How does a protein grip a surface where oily side chains sit right beside charged ones? The site here, on a YozE SAM-like domain-containing protein from Sphingomonadales, mixes leucines, alanines, a valine and a tryptophan with aspartates and glutamines. A binder has to cover the nonpolar atoms while leaving the polar groups either a partner or access to water.

Our binder is a nanobody, whose binding loops are called CDR1, CDR2 and CDR3. Every structure and outcome below is a computed prediction, plausible but untested by experiment.

The target: MPDTNDPESYLRKREPFGRWLIAQRDRGDWVDDLANAARGDRTFPKDGDPEAVRAHLRAQQADGDVFQAVDDAETDWLSY

The starting nanobody: EVQLVESGGGLVQPGGSLRLSCAASGFTFSNYLMSWVRQAPGKGLEWIGRISMRGGTLYNPSLQSLVTISRDNSKNTLYLQMNSLRAEDTATYYCARNHFIRAFIIDYWGQGTTVTVSS

Predicted structure:
Amino acid sequence: MPDTNDPESYLRKREPFGRWLIAQRDRGDWVDDLANAARGDRTFPKDGDPEAVRAHLRAQQADGDVFQAVDDAETDWLSY
Amino acid sequence: EVQLVESGGGLVQPGGSLRLSCAASGFTFSNYLMSWVRQAPGKGLEWIGRISMRGGTLYNPSLQSLVTISRDNSKNTLYLQMNSLRAEDTATYYCARNHFIRAFIIDYWGQGTTVTVSS
Repeated sequence: MPDTNDPESYLRKREPFGRWLIAQRDRGDWVDDLANAARGDRTFPKDGDPEAVRAHLRAQQADGDVFQAVDDAETDWLSY
Repeated sequence: EVQLVESGGGLVQPGGSLRLSCAASGFTFSNYLMSWVRQAPGKGLEWIGRISMRGGTLYNPSLQSLVTISRDNSKNTLYLQMNSLRAEDTATYYCARNHFIRAFIIDYWGQGTTVTVSS
């Protein structure tokens, strides 16, 4: 449902997950660390959805625990 | 700023044991994999092993029987226990932080602590 306090909300596309993620900072959780690492990675899929990010992390041989940070970020991205 | 400070190095006799410590600061220690790496005089870097955020370890197979890596996230401290030391274990030992995404890449290094195994 569009936000009734923002009449243009129904016309707005959801920001790509990759772009949203690299802008994250000062959260106080490990999504900050993920975002910081992503900002330093010229090959990071900024226009990608969460699965594109996961595929990228697999290609970079990320540790399995890091994927929980992606899950946490996706949950917040879907809710904003 | 990220800082890694090793301690506990020194002279030890063959067959002896030694525990190295690495004090970490400037980052959330519990969010990162950490590694130990060593360099014998005149030789290249040799990766010893790494430990995940939750304590899972992966070791260089050639060193696995001689070393144990542990961490205490409440103290921001990484440990390396070495046993049955031999002259070939003489080296500078480095604490290292693995890159958050590219887990085989080291993004920060300590200054190292020197271990000498000699009679």

Residues are numbered sequentially along each chain, with no antibody scheme applied. Each mutant is made from the best nanobody so far, the incumbent, and is compared with it.

The first mutant is Arg102→Ile, in CDR3, where the arginine lies against the target's Gln60 and hydrogen bonds to it. Predicted binding is reduced. Isoleucine still touches Gln60, but its hydrocarbon side chain cannot supply the hydrogen bond, which probably explains the loss.

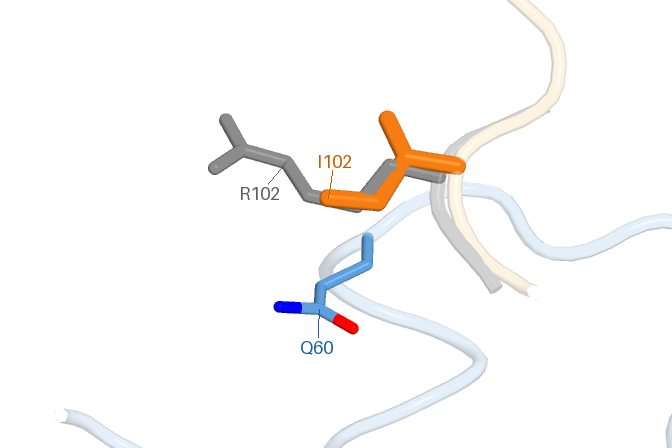
Arg102→Ile beside target Gln60, with the old side chain in gray, the new one in orange and the target in blue. These views use one predicted model apiece and draw its polar contacts as dashes; the description keeps to bonds found in a majority of the models.

Met53→Tyr changes a CDR2 residue that rests against the target's Asp65. This mutant is predicted to bind far worse, and the model cannot place it reliably on the target. A rigid ring may not fit where the flexible methionine does.

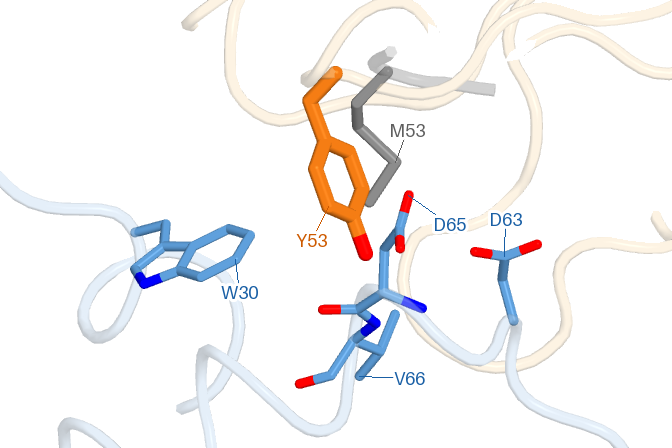
Met53→Tyr with target Trp30, Asp63, Asp65 and Val66.

Tyr32→Leu/Ile101→Leu alters two loops. In CDR1, Tyr32 hydrogen bonds to the target's Asp33, while in CDR3, Ile101 sits among the target's Leu34, Ala37, Leu57 and Gln60. The calculation strongly disfavors the pair and yields no dependable complex. The missing hydroxyl or the different branching at 101 could be responsible.

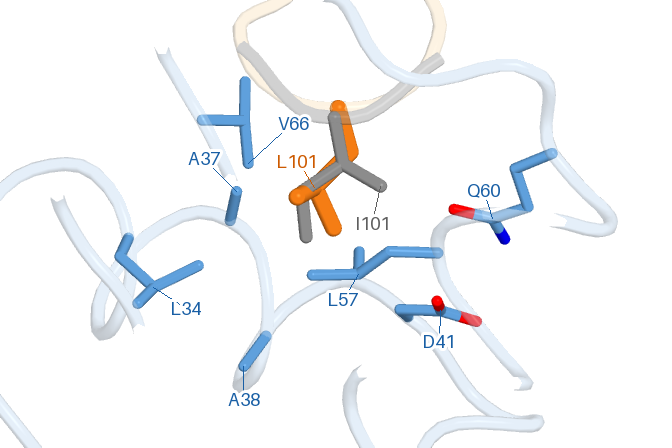
Ile101→Leu among target residues including Leu34, Ala37, Leu57 and Gln60.

Ala103→Thr enlarges a CDR3 residue that only grazes the target's Gln60, Gln61 and Asp63. By the model, the mutant is much less likely to bind. No trustworthy arrangement emerges, but one possibility is that the alanine has little spare room around it.

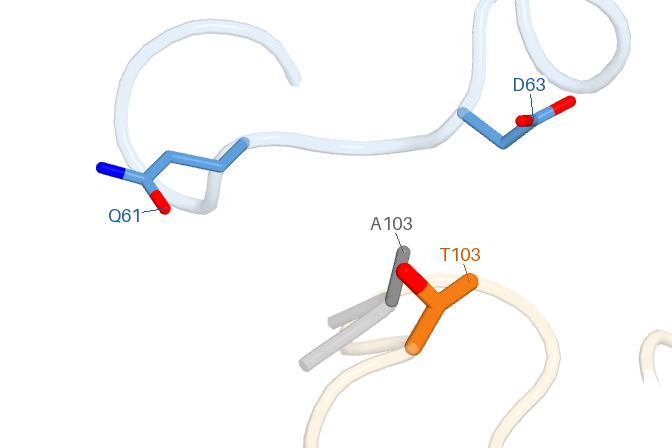
Ala103→Thr near target Gln61 and Asp63.

Arg54→Asp/Arg102→Tyr replaces the CDR2 arginine that touches the target's Asp65 and the CDR3 arginine bonded to its Gln60. Predicted binding is greatly reduced, and the nanobody's position becomes uncertain. Trading two positive charges for a negative one plausibly suits this acidic site poorly, though neither change can be blamed alone.

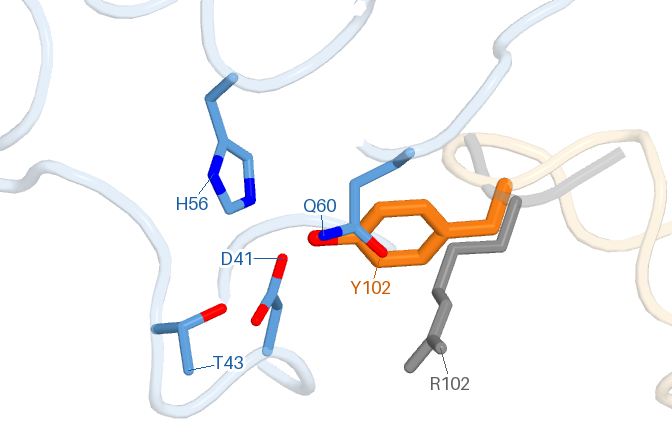
Arg102→Tyr, laid onto the earlier design's pose, with target Asp41, Thr43, His56 and Gln60.

Ile105→Val trims a CDR3 residue that has no consistent contact with the target. Predicted binding is improved, and this mutant becomes the incumbent. Valine makes no lasting contact either, but the backbone of the nanobody's Ile101 gains a hydrogen bond to the backbone of the target's Ala62. The smaller side chain may let the loop settle differently.

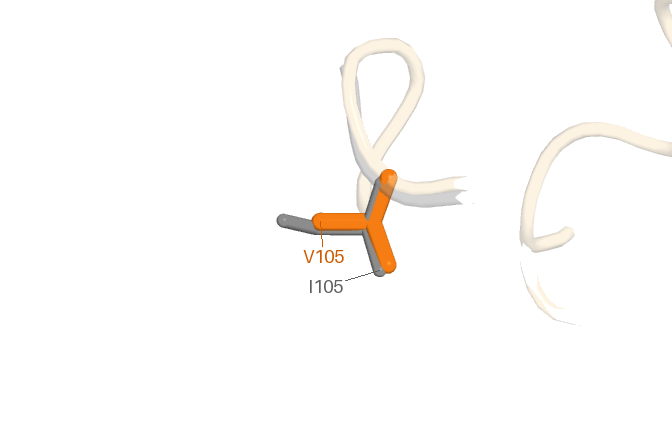
Ile105→Val, with no target residue close enough to draw.

Ala103→Tyr puts a ring in place of the methyl group that brushes the target's stretch from Gln60 to Asp63. The result is strongly disfavored, with no convincing bound structure. Threonine and tyrosine are both bigger than alanine, so crowding would account for both outcomes.

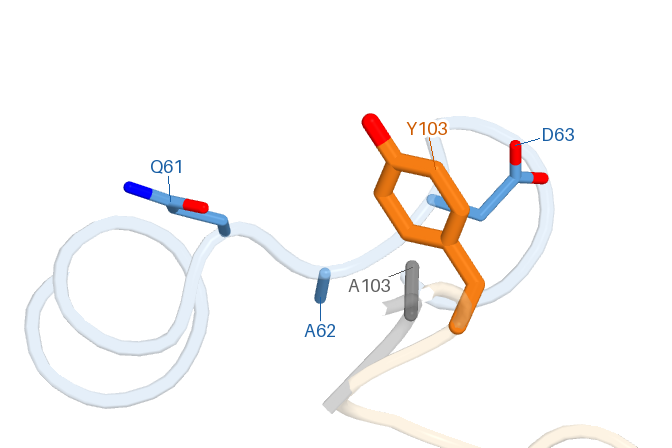
Ala103→Tyr beside target Gln61, Ala62 and Asp63.

Met53→His revisits the methionine lying against the target's Asp65. The model rates this mutant far less likely to bind and leaves its placement unresolved. Histidine is smaller than tyrosine, which suggests that the trouble may be a ring's stiff, flat shape as much as its size.

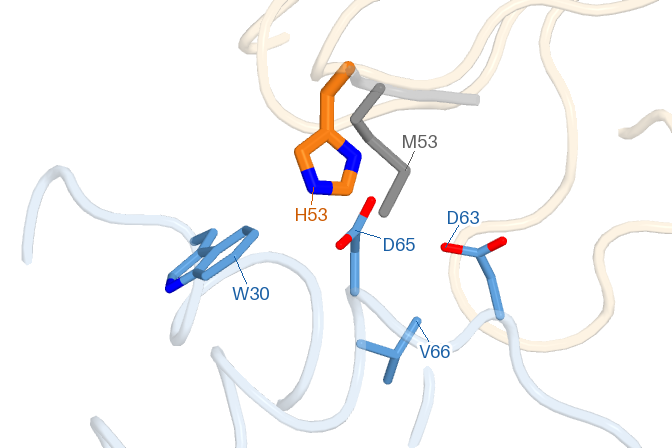
Met53→His with target Trp30, Asp63, Asp65 and Val66.

Gly56→Thr/Leu58→Asn changes two CDR2 residues, neither in regular contact with the target. The pair is predicted to bind better, and both changes join Val105 in the incumbent. The new residues also stay off the interface, so the contacts do not explain the gain or show which change matters.

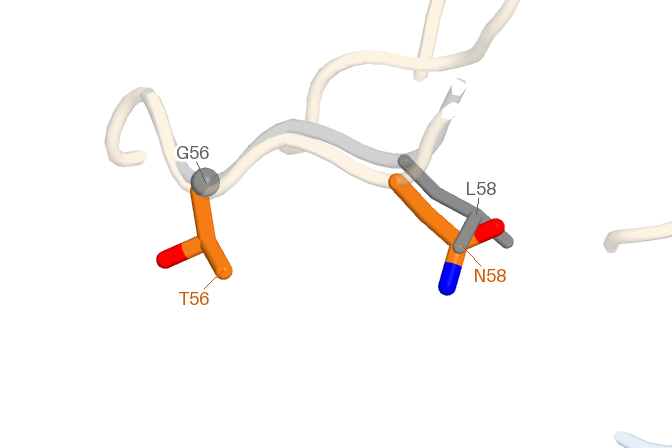
Gly56→Thr/Leu58→Asn, with no target residue near enough to show.

Arg102→Ile is now tried on this incumbent, where the arginine still hydrogen bonds to the target's Gln60. This time predicted binding is sharply reduced. Isoleucine again touches Gln60 without bonding to it. In addition, the nanobody's Phe100 loses a contact with the target's Trp30, and Ile101 loses its backbone bond to the target's Ala62. The arginine may help hold its neighbors in position.

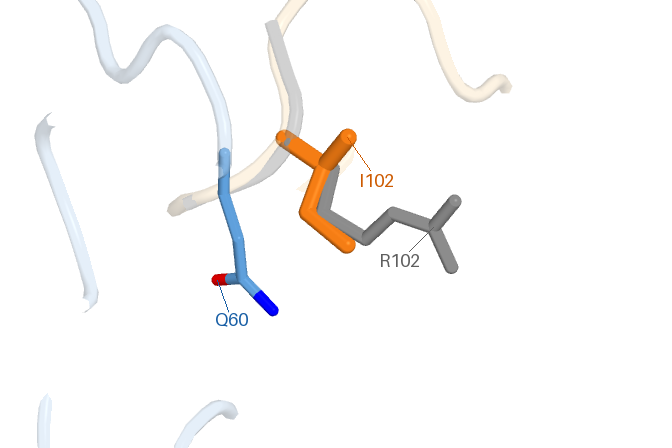
Arg102→Ile next to target Gln60.

Met53→Tyr/Phe104→Tyr changes the methionine beside the target's Asp65 and a CDR3 phenylalanine that leans on its Gln61. The calculation heavily disfavors this mutant and finds no reliable way to seat it. Tyr53 already fared badly alone, so we learn little about the added hydroxyl at 104.

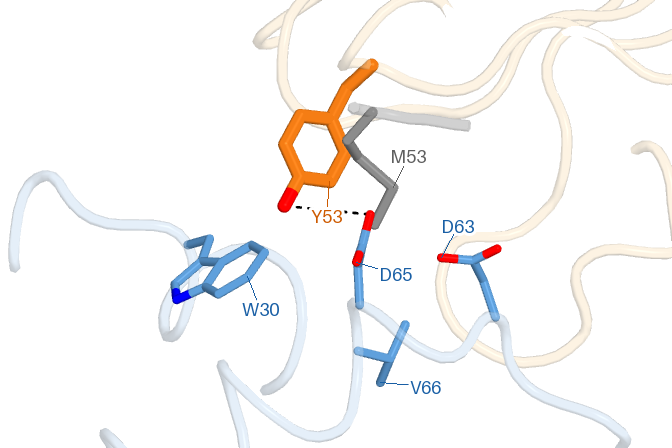
Met53→Tyr near target Trp30, Asp63, Asp65 and Val66.

Tyr32→Arg/Ile101→Val replaces the tyrosine bonded to the target's Asp33 and shortens the isoleucine touching its Leu34, Ala37, Leu57 and Gln60. The mutant is predicted to bind worse. Despite its opposite charge, Arg32 hardly reaches Asp33. Val101 keeps Leu57 and Gln60 but gives up Leu34, Ala37 and the backbone bond to the target's Ala62.

Other nanobody contacts shift too. Ser52 and the backbone of Arg54 gain hydrogen bonds to target Asp65, Phe100 trades target Trp30 for Ala37, and Arg102 loses its bond to Gln60. The gains apparently fail to offset the losses.

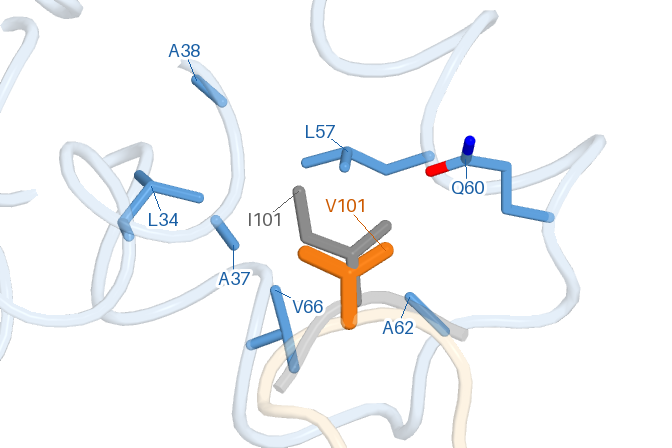
Ile101→Val among target residues including Leu34, Ala37, Leu57, Gln60 and Ala62.

Leu33→Phe changes the CDR1 leucine that sits against the target's Asp63. Binding becomes much less likely, by the model, which offers no firm picture of the complex. Both side chains are nonpolar, so the ring's bulk or shape is the likelier cause.

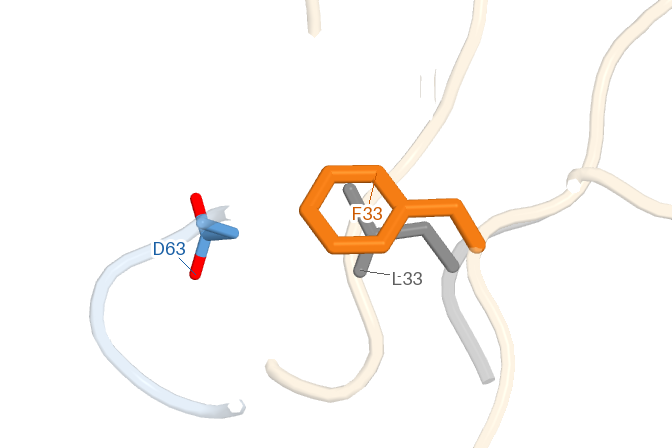
Leu33→Phe beside target Asp63.

Phe100→Asn replaces the CDR3 ring that contacts the target's Trp30, Asp33, Leu34 and Val66. Predicted binding falls steeply, and no credible bound arrangement remains. A small polar amide is presumably a poor substitute for a ring covering a largely hydrophobic patch.

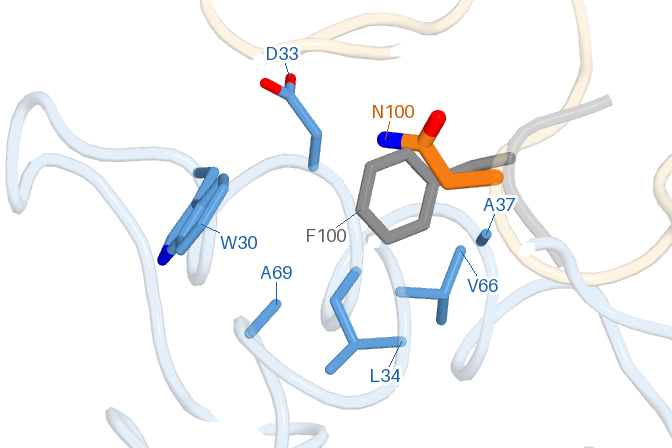
Phe100→Asn with target Trp30, Asp33, Leu34, Ala37, Val66 and Ala69.

Arg102→Asn/Ala103→Asn changes the arginine bonded to the target's Gln60 and the alanine that now rests on its Ala62. This pair is predicted to bind much worse. Asn103 hydrogen bonds to the backbone of target Gln61, but Asn102 scarcely meets Gln60. The nanobody also loses Phe100's contact with target Trp30 and Ile101's backbone bond to Ala62. A new hydrogen bond seems to be worth little if the loop loosens around it.

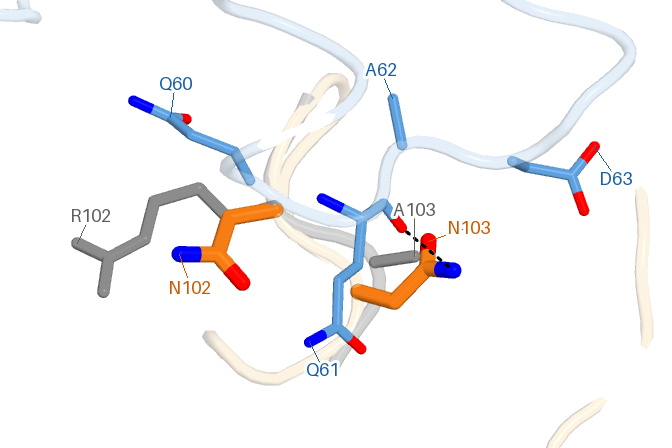
Arg102→Asn/Ala103→Asn alongside target Gln60, Gln61, Ala62 and Asp63.

Leu33→Tyr/Ile101→Leu alters the leucine next to the target's Asp63 and the isoleucine reaching toward its Leu34 and Leu57. The calculation disfavors the mutant by a wide margin and cannot settle where it sits. That fits the earlier result for a ring at 33, although Leu101, which is not tested alone, may contribute.

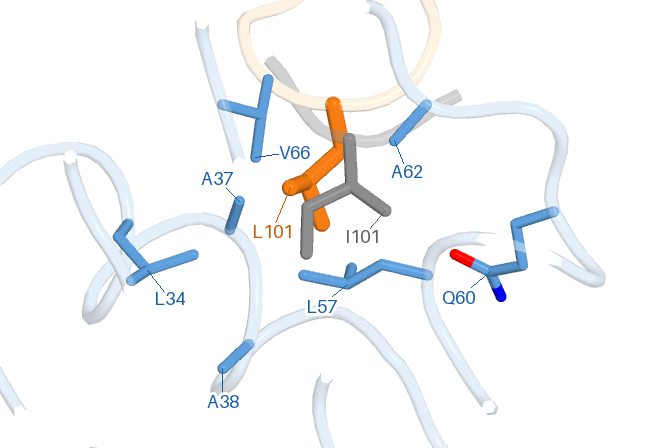
Ile101→Leu with target residues including Leu34, Ala37, Leu57 and Gln60.

Asn31→Tyr/Arg102→Thr swaps a CDR1 asparagine, which touches the target's Trp30 and hydrogen bonds to its Asp33, along with the arginine bonded to its Gln60. Predicted binding is reduced. Tyr31 lies against target Asp29 and Trp30 but lacks the bond to Asp33, while Thr102 bonds to Gln60 without the arginine's close packing. Either loss could explain the decline.

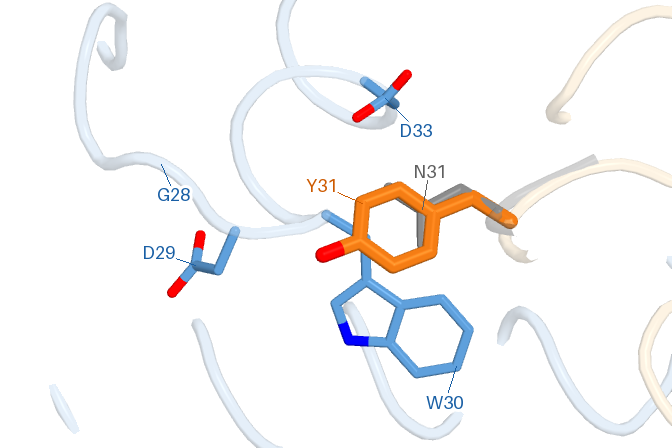
Asn31→Tyr near target Gly28, Asp29, Trp30 and Asp33.

Ile101→Tyr replaces the isoleucine that contacts the target's Leu34, Ala37, Leu57 and Gln60 and shares a backbone bond with its Ala62. The calculation favors this mutant, making it the incumbent. The Ala62 bond is gone, but tyrosine keeps the other contacts, extends to target Ala38, Asp41 and His56, and hydrogen bonds to Asp41. The nanobody's Met53, His99 and Arg102 also gain contacts with target Asp63, Ala37 and Asp41, respectively. The ring probably fills the space between the helices more fully, while its hydroxyl suits the nearby carboxylate.

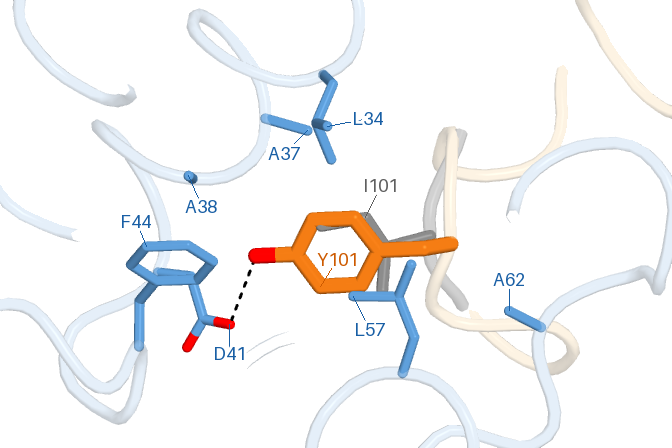
Ile101→Tyr among target Leu34, Ala37, Ala38, Asp41, Phe44, Leu57 and Ala62.

The best design overall is therefore Gly56→Thr/Leu58→Asn/Ile101→Tyr/Ile105→Val. It is predicted to bind far better than the starting nanobody, and the model is confident about its interface.

Its sequence: EVQLVESGGGLVQPGGSLRLSCAASGFTFSNYLMSWVRQAPGKGLEWIGRISMRGTTNYNPSLQSLVTISRDNSKNTLYLQMNSLRAEDTATYYCARNHFYRAFVIDYWGQGTTVTVSS

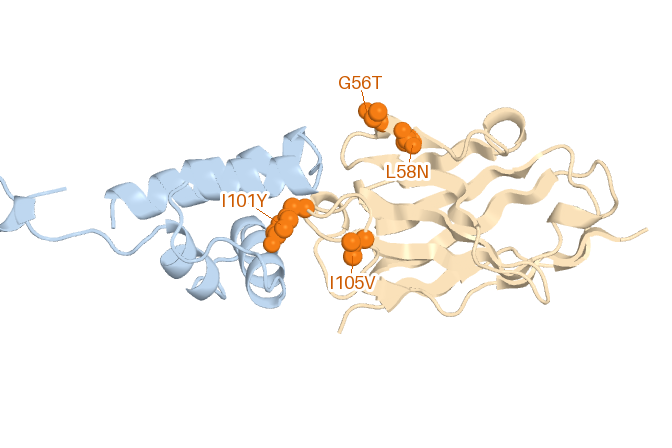
The final complex, with the target in pale blue, the nanobody in pale orange and the side chains that differ from the start as orange spheres.

What does this target want from a binder? The predictions favor a CDR3 with adjacent aromatic residues on the hydrophobic faces of the helices. Phe100 covers the target's Trp30, Leu34, Val66 and Ala69, while Tyr101 spans its Leu34, Ala37 and Leu57 and offers a hydrogen bond to its Asp41. At 102 they favor arginine, long and positively charged, which in the final model lies along target Gln60, forms a salt bridge with Asp41 and hydrogen bonds to Thr43. A small residue is preferred at 103, where alanine's backbone bonds to that of target Gln60, and Phe104 rests on target Gln61.

Around that center, the favored design gives the target's aspartates partners. The nanobody's Asn31 and Tyr32 hydrogen bond to Asp33, its Arg54 forms a salt bridge with Asp65, and its nonaromatic Leu33 and Met53 fit against Asp63. Loop positions off the interface also deserve attention, since Val105 and the Thr56/Asn58 pair each improve predicted binding.

The predictions argue against rings at nanobody positions 33 and 53, larger side chains at 103, a small polar residue at 100 and the loss of arginine at 102. More tentatively, because those changes come only in pairs, they also discourage an acid at 54 and giving up the hydrogen bonds at 31 and 32.